Interviewer: The target is a bacterial transcriptional activator domain-containing protein from Streptomyces, possibly just one domain of it: MPTGPLLDTEILGIEEGRARALELRVEADLRLGRHADLIGELRMLVARHPLHESFHAQLMIALCRSGHNWRALEVYQQLRATLVGELGVEPSGRIQRLHQEVLNGDQGRLSDSSPEPELLLRAG

The starting design is a 94-residue minibinder: GSRREKILEVIEEVEDFLEEAAEYIEEAERRGDRKGERLLHNIIVNGYRVLYALYKLLEDEDDDDDDDIEEIFEKVVEAFSRLEAIFEAYLESR

Here is the predicted structure of the unmutated complex.
């Protein structure tokens, strides 16, 4: 079958290997606390790979660790819109869990003196 | 049904609200207005919490307890109205 999946070309294999290597390098840099330096690169990676959930998750983490939680939520919403609009699917469970972590727990973010009311409600 | 349509309408309103609020927090960042930036950040995060709750209500449309879902929806709409009021007060005071 020459076309059912396009995954058998040498070029696709090389590009997938490059994306995986970038993902691993970014993960290592995040573990070293280099999140602020990564944001520019990660923005370019998600623009180039608009359906790549791991690059989006890494950008969300970098943004949260830099104190930009609202931007991380914006990144998630853009990814969701793209996945639903182009593929008709919701984001994976892994990035949905990250999304909930951003909504529910702000580590190293705003001052704890925020006066805003608690608004998160759950069915059930 | 009618409840689903109402939830979808509020989702659109929250999405429009969040888009507008994002423009203002970006302006506050550019101007060095840290007080406005902190307020708008809290408004936006709570707006996304409202949006998440609305999506969960859509997932629960087959729930056996229809009165509980309507009560939760009313509370979510009320919370969104309070966010809108806070945002409007910011716009008038800046």
């Amino acid at each position: 079958m020459p076309t059912g999946p396009l995954l058998d070309t040498e070029i696709l294999g090389i590009e997938e290997g490059r994306a995986r290597a970038l993902e691993l390098r970014v993960e290592a840099d995040l573990r070293l606390g280099r999140h602020a330096d990564l944001i520019g690169e990660l923005r370019m990676l998600v623009a180039r790979h608009p359906l790549h959930e791991s690059f989006h998750a890494q950008l969300m983490i970098a943004l949260c660790r830099s104190g930009h939680n609202w931007r991380a939520l914006e990144v998630y919403q853009q990814l969701r819109a793209t996945l639903v609009g182009e593929l008709g699917v919701e984001p994976s469970g892994r990035i949905q869990r990250l999304h909930q972590e951003v909504l529910n727990g702000d580590q190293g973010r705003l001052s704890d003196s925020s006066p805003e009311p608690e608004l998160l409600l759950r069915a059930g | 049904g009618s409840r689903r349509e109402k939830i979808l309408e509020v989702i659109e309103e929250v999405e429009d609200f969040l888009e507008e609020a994002a423009e203002y927090i970006e302006e506050a960042e550019r101007r060095g207005d840290r007080k406005g930036e902190r307020l708008l950040h809290n408004i936006i995060v709570n707006g996304y919490r409202v949006l998440y709750a609305l999506y969960k209500l859509l997932e629960d449309e087959d729930d056996d307890d229809d009165d509980d879902i309507e009560e939760i929806f009313e509370k979510v709409v009320e919370a969104f109205s309070r966010l809108e009021a806070i945002f409007e007060a910011y716009l008038e005071s800046r």

Where do they meet?

Designer: Every structure and binding effect here is computed, not measured. The site is mostly helical. Binder Ala22, Ile25 and Glu26 on helix 1, with His41 and Ile44 on helix 2, surround target Trp70, while binder Glu26 and Glu29 form salt bridges with target Arg71. Helix 2 continues across target Leu73, Gln77, Arg80, Gln100 and Leu103. Each mutant is compared with the parent sequence, meaning the best design so far.

Interviewer: I'm worried Y48N might wreck binding. Should I be?

Designer: Yes, binding is predicted to worsen greatly. Binder Tyr48, on helix 2, rests against target Leu73 and Gln77, and with asparagine no reliable binding mode emerges. The short amide probably cannot cover the same surface as the ring.

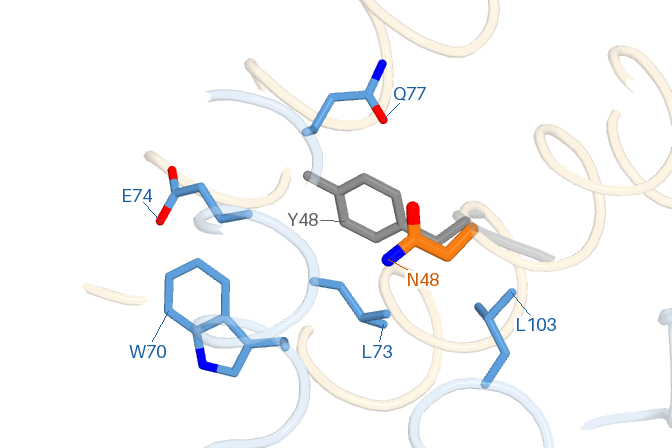
Y48N is laid onto the parent's pose, with the old side chain gray, the new one orange, and target residues, including Leu73 and Gln77, blue. The close-ups each come from a single predicted structure, whose polar contacts are dashed; only those that persist from model to model count as bonds in the text.

Interviewer: Does E26D compromise binding relative to the parent sequence?

Designer: Yes, it compromises predicted binding. Aspartate keeps the salt bridge from helix 1 to target Arg71, but loses the packing against target Trp70, and the binder shifts. Glutamate's extra methylene may let it reach both.

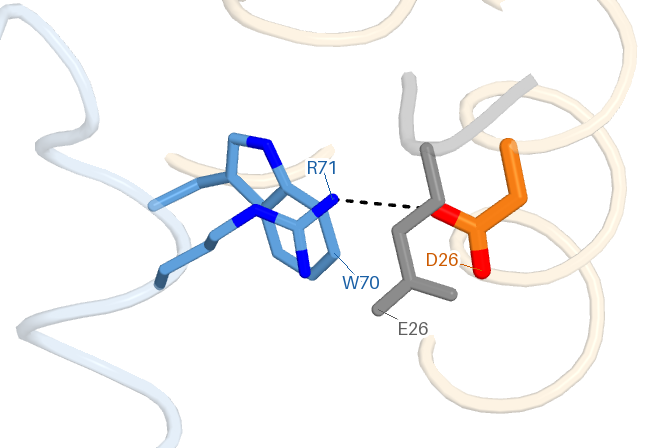
E26D is shown with target Trp70 and Arg71.

Interviewer: Is the mutant with Y48L, A53Y and I72M a stronger binder?

Designer: No, it is predicted to be much weaker, with no dependable pose. In the parent, binder Ala53 on helix 2 has no lasting target contact, and Ile72 on helix 3 only grazes target Gly124. Losing the binder's Tyr48 ring is a plausible cause, though the edits aren't separated.

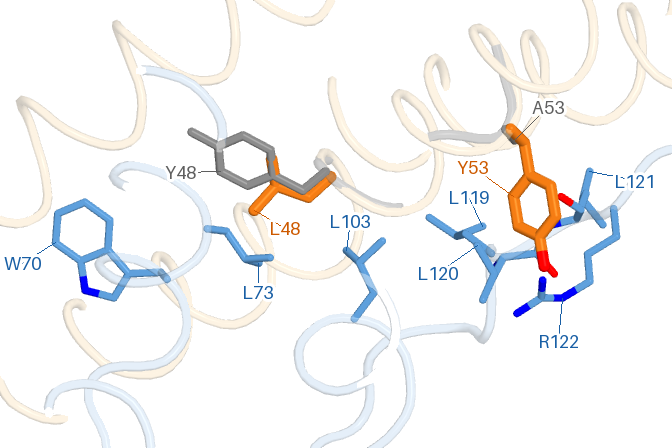
Y48L and A53Y are overlaid on the parent's pose, with target residues including Trp70, Leu73 and Leu119.

Interviewer: True or false: R38Q, R49N and V50T together would favor binding.

Designer: False; these helix 2 edits are expected to disfavor it. Binder Arg49 lies against target Leu103 and hydrogen-bonds to its backbone. The mutant sits differently, with Asn49 brushing target Arg25 and the previously free position 38 brushing target Leu32. Binder position 50 has no steady contact either way. The Leu103 contact may help position the helix.

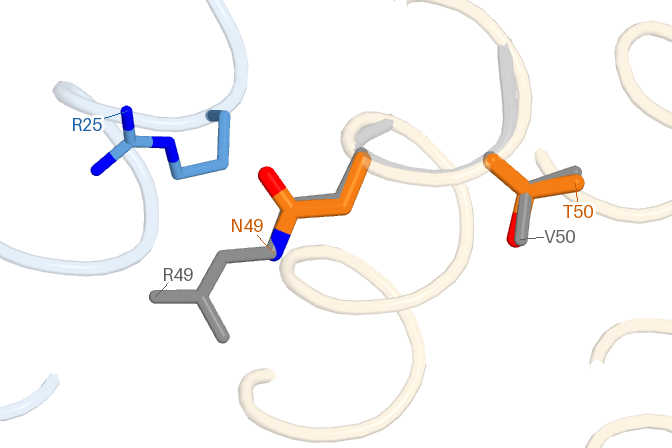
R49N and V50T appear with target Arg25, the old binder laid onto the new pose.

Interviewer: I'm tempted to drop Y48W. Would that mean missing a better binder?

Designer: No, drop it; predicted binding declines sharply, and the binder can't be placed reliably. Being aromatic apparently isn't enough. The larger indole may not fit where tyrosine meets target Leu73 and Gln77.

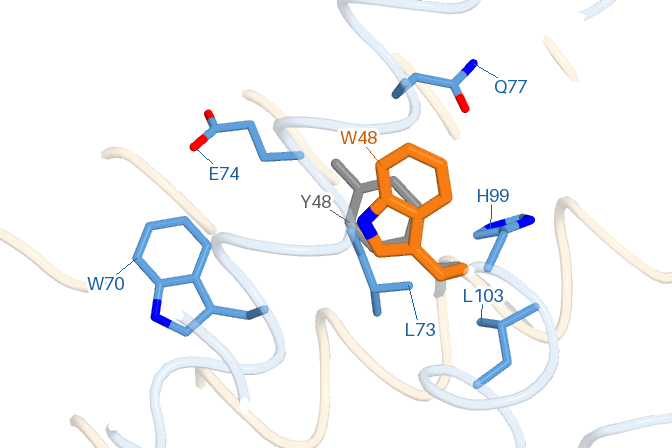
Y48W is superimposed on the parent's pose, near target Leu73, Glu74 and Gln77.

Interviewer: Should I worry about combining H41L, Y48K and L51N?

Designer: Yes, modelled binding is far worse, with no convincing pose. On the parent's helix 2, His41 contacts target Asn69, Trp70 and Leu110, and Leu51 just reaches target Gln77. A flexible, charged lysine is probably a poor substitute for binder Tyr48, but any of the three edits could contribute.

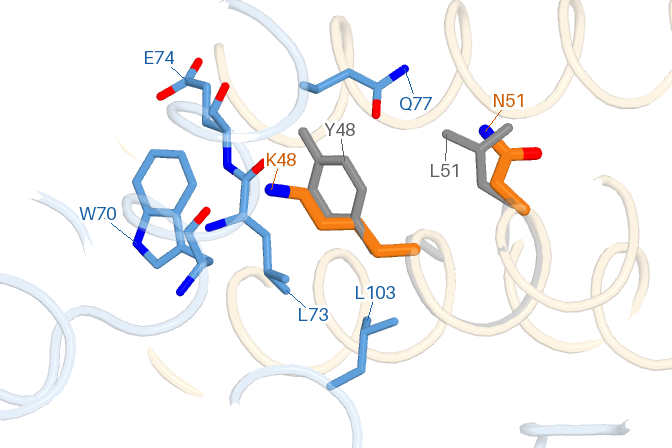
Y48K and L51N are laid onto the parent's pose, beside target Leu73, Glu74 and Gln77.

Interviewer: Do D60R, I69V and V76T compromise binding?

Designer: Yes, severely, according to the prediction, which finds no trustworthy pose. Binder Asp60 on helix 2, and Ile69 and Val76 on helix 3, don't consistently touch the target, so contacts don't explain this. Smaller or more polar side chains might loosen the binder's own fold.

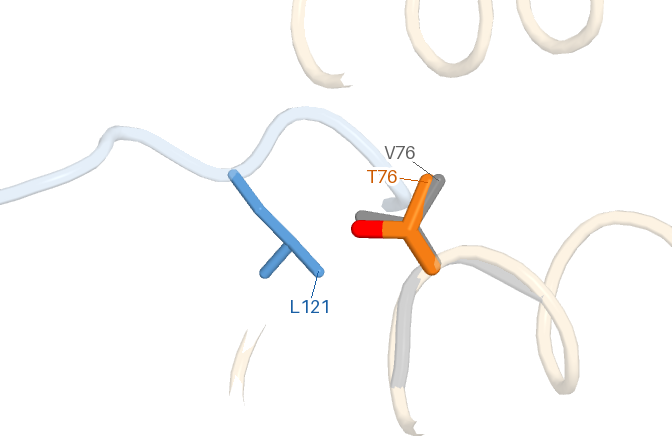
V76T is overlaid on the parent's pose, with target Leu121.

Interviewer: Is the I25W mutant a stronger binder?

Designer: No, it is computed to be far weaker. Binder Ile25, on helix 1, nestles against target Trp70, whereas the mutant has no well-defined placement. A bulky indole there may crowd the target's own.

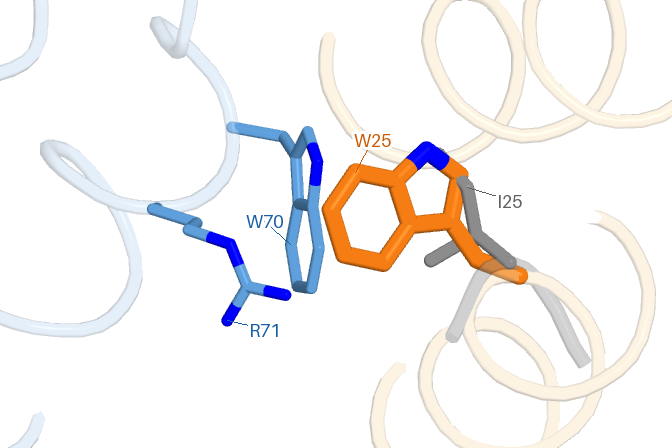
I25W is placed on the parent's pose, beside target Trp70 and Arg71.

Interviewer: True or false: A22K, H41Q and Y52N would favor binding.

Designer: True, in the prediction, and this becomes the parent sequence. Binder Lys22 keeps alanine's contact with target Trp70 and adds a salt bridge to target Glu74, which suits a long chain with a positive tip. Of histidine's partners, binder Gln41 retains only target Trp70. Binder Asn52, on helix 2, gives up tyrosine's hydrogen bond and packing with target Gln100, sitting against target His99 and Leu103. Elsewhere, binder Tyr55 gains contact with target Gln77, and binder Glu26 leaves target Trp70. The salt bridge may help, but no single edit can take the credit.

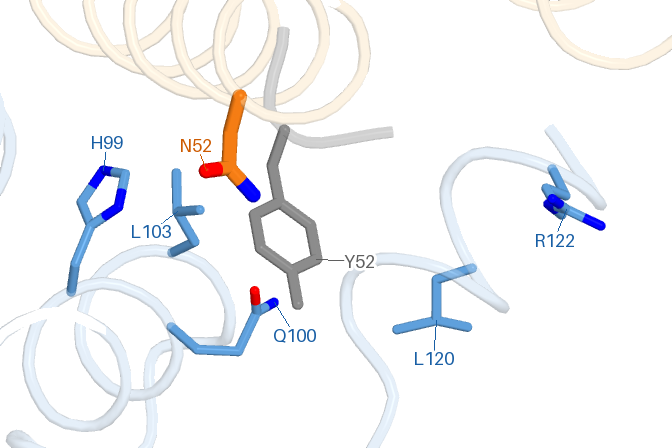
Y52N is shown with target residues including His99, Gln100 and Leu103.

Interviewer: Would dropping the mutant with Y48N, L51N and N52Y mean missing a better binder?

Designer: No, drop it; expected binding falls steeply and no pose is reliable. In the parent, Tyr48 covers target Leu73, Glu74 and Gln77, Leu51 meets target Gln77, and Asn52 meets target His99 and Leu103. Y48N is the likeliest cause, since it is so damaging alone.

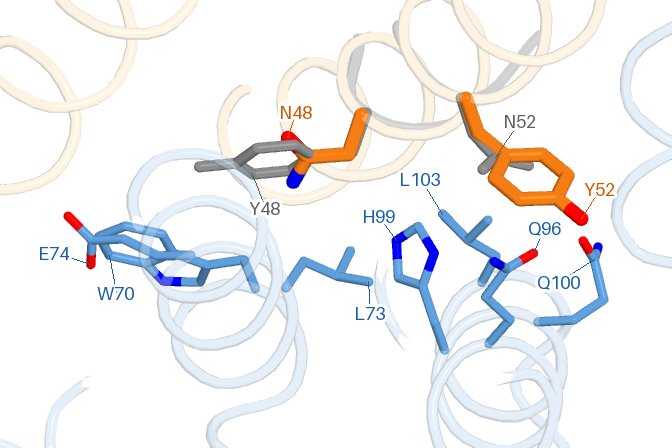
N52Y and Y48N are laid onto the parent's pose, near target Leu73, His99 and Leu103.

Interviewer: I'm worried Y55Q might ruin binding. Should I be?

Designer: No, it is predicted to enhance it, and it is carried forward. On helix 2, glutamine keeps tyrosine's hydrogen bond to target Gln77 and its contact with target Arg80, while the packing against Gln77 goes. A slimmer, flexible amide may suit this polar patch better.

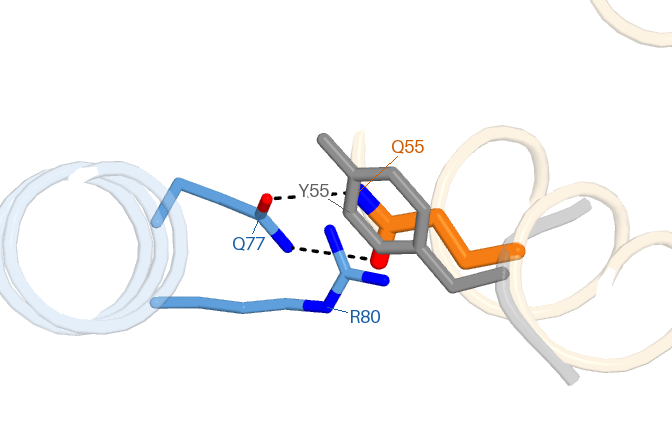
Y55Q is shown with target Gln77 and Arg80.

Interviewer: Does R49K compromise binding?

Designer: No, its predicted binding matches the parent sequence, which stays. Lysine loses the hydrogen bond to the backbone of target Leu103 but still lies against that residue, suggesting the bond is dispensable.

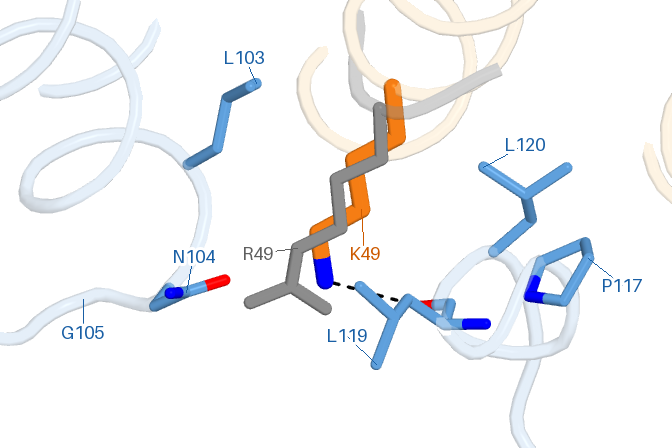
R49K appears with target residues including Leu103, Asn104 and Gly105.

Interviewer: Is the mutant with G1P, D60K and I86Q a stronger binder?

Designer: Yes, it is modelled as stronger and becomes the parent sequence. The edits lie at the binder's N-terminus, on helix 2 and on helix 3, respectively, and none touches the target consistently before or after. The pose shifts, but contacts don't explain the gain.

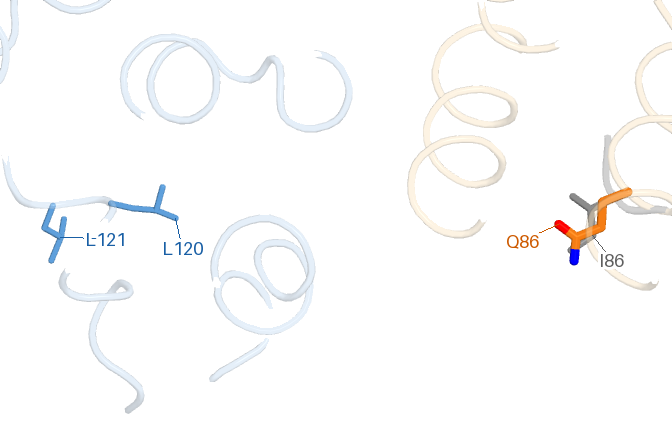
I86Q is shown with target Leu120 and Leu121.

Interviewer: True or false: R31E, R49K and D63A would favor binding.

Designer: False; predicted binding is essentially unaffected, so they aren't kept. Binder Lys49 again keeps the packing with target Leu103 without the hydrogen bond. Binder positions 31, on helix 1, and 63, in a loop, still have no lasting partner on the target.

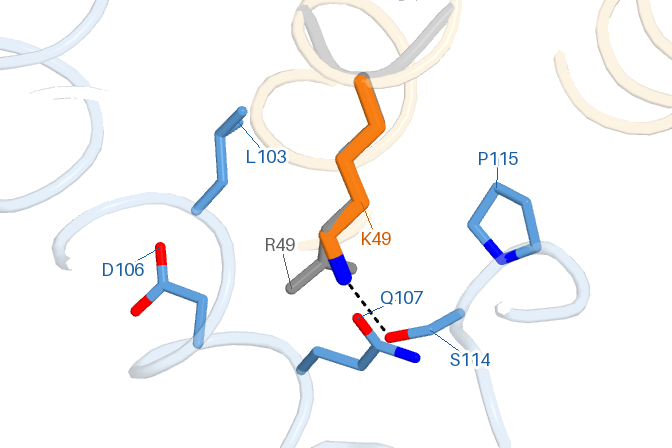
R49K appears with target Leu103, Asp106 and Gln107, the old binder laid onto the new pose.

Interviewer: I'm tempted to skip Q55Y. Would I miss a better binder?

Designer: No, skip it; computed binding declines. Tyrosine keeps glutamine's contacts with target Gln77 and Arg80, even adding a hydrogen bond to Arg80. However, the pose shifts, and binder Lys56 loses its hydrogen bond to target Gln96. Accommodating the ring may cost more than it gains.

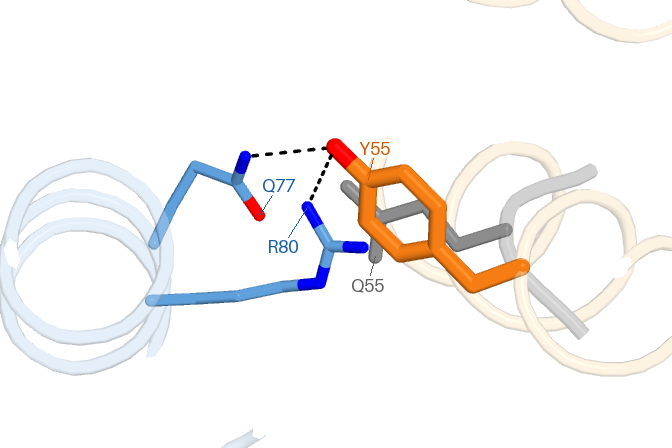
Q55Y is shown with target Gln77 and Arg80.

Interviewer: Should I be worried about K35A?

Designer: No, it seems to leave predicted binding alone, and the parent sequence stays. Neither lysine nor alanine at this helix 2 position engages the target steadily.

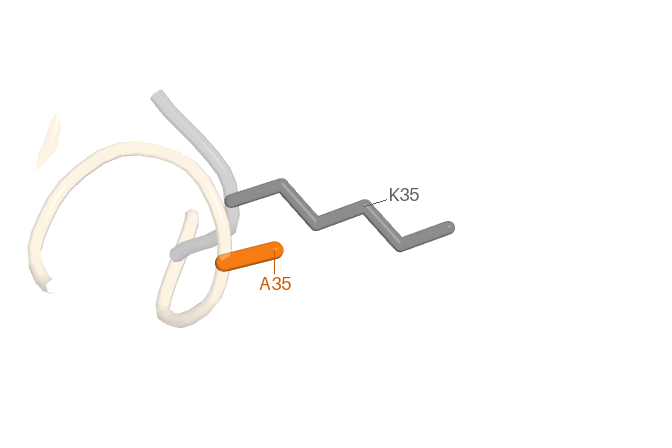
K35A is shown, with no target residue close enough to draw.

Interviewer: Does L91I compromise binding relative to the parent sequence?

Designer: No, it roughly matches it in the prediction and isn't kept. The pose shifts, but neither leucine nor isoleucine at this helix 3 position makes lasting contact with the target.

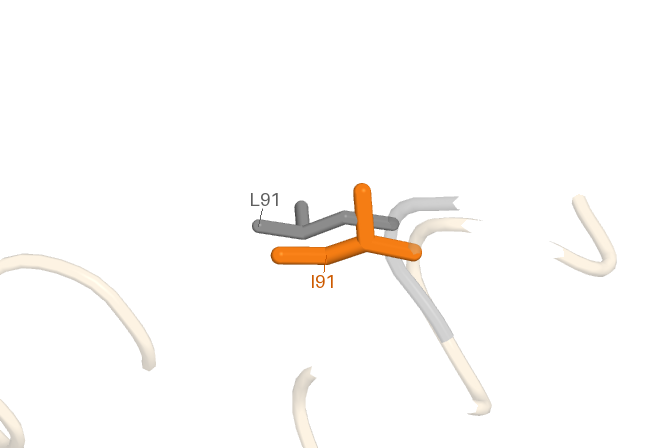
L91I is shown, with no target residue near enough to appear.

Interviewer: Does R49K alone make the current parent sequence a stronger binder?

Designer: No, it is expected to bind about as well, so arginine stays. Packing with target Leu103 survives and the backbone hydrogen bond goes. Binder Glu59 gains contact with target Glu90, though two acidic groups are unlikely to offer much.

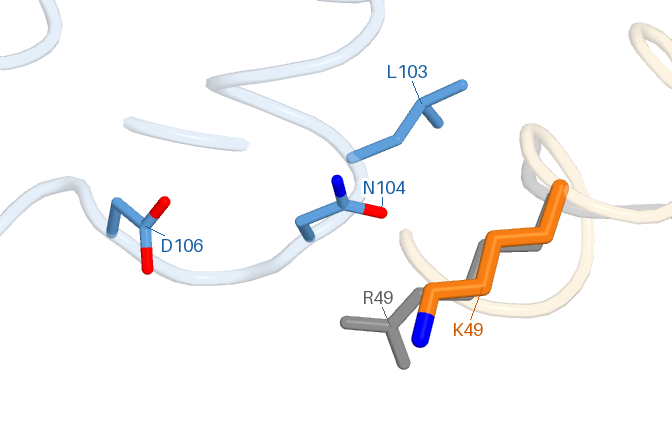
R49K is shown with target Leu103, Asn104 and Asp106.

Interviewer: True or false: D16A would favor binding.

Designer: False; modelled binding is about the same, and the parent sequence stays. The binder shifts, but this helix 1 position doesn't engage the target consistently with either side chain, so its charge probably matters little.

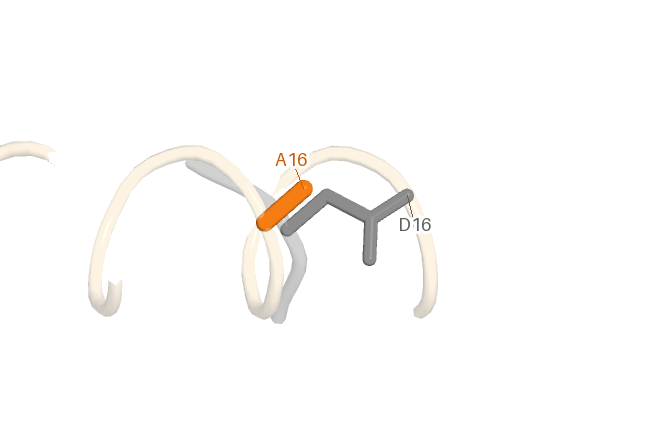
D16A is shown, with no target residue close enough to draw.

Interviewer: Which design comes out best overall?

Designer: The one carrying G1P, A22K, H41Q, Y52N, Y55Q, D60K and I86Q, which is predicted to bind far better than the start and has a confidently modelled interface. Its sequence is: PSRREKILEVIEEVEDFLEEAKEYIEEAERRGDRKGERLLQNIIVNGYRVLNALQKLLEKEDDDDDDDIEEIFEKVVEAFSRLEAQFEAYLESR

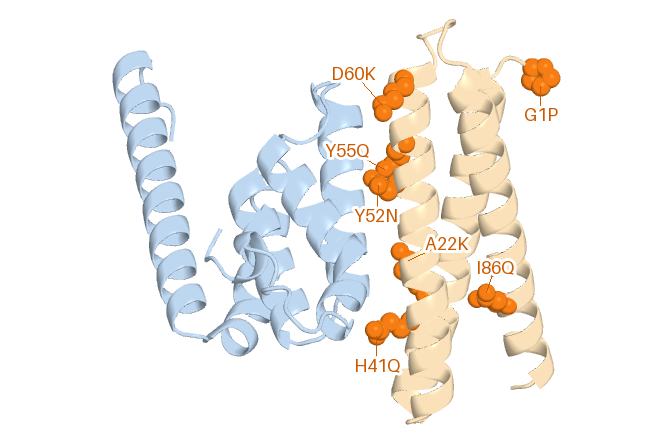
The whole final complex is shown with the target pale blue, the binder pale orange, and side chains that differ from the start as orange spheres.

Interviewer: So what does this target want from a binder?

Designer: The predictions favor tyrosine at binder position 48, against target Leu73, Glu74 and Gln77. Every mutant replacing it fares far worse, including the single edits to asparagine and tryptophan. Around target Trp70, they favor aliphatic packing from binder Ile25, Ile44 and Val45, joined by Gln41 and Lys22. Complementary charges flank that patch, with binder Lys22 meeting target Glu74 and binder Glu29 meeting target Arg71.

Along helix 2, they favor a long side chain at position 49 to reach target Leu103, with arginine and lysine about equal. Glutamine is preferred at 55, beside target Gln77 and Arg80, while binder Lys56 hydrogen-bonds to target Gln96. Binder Asn52 fits against target His99 and Leu103, though like Lys22 and Gln41 it is supported only as part of a group.

They disfavor tryptophan at binder position 25, the shorter aspartate at 26 and tyrosine at 55. Positions away from the interface also deserve care, since grouped edits there move predicted binding in both directions.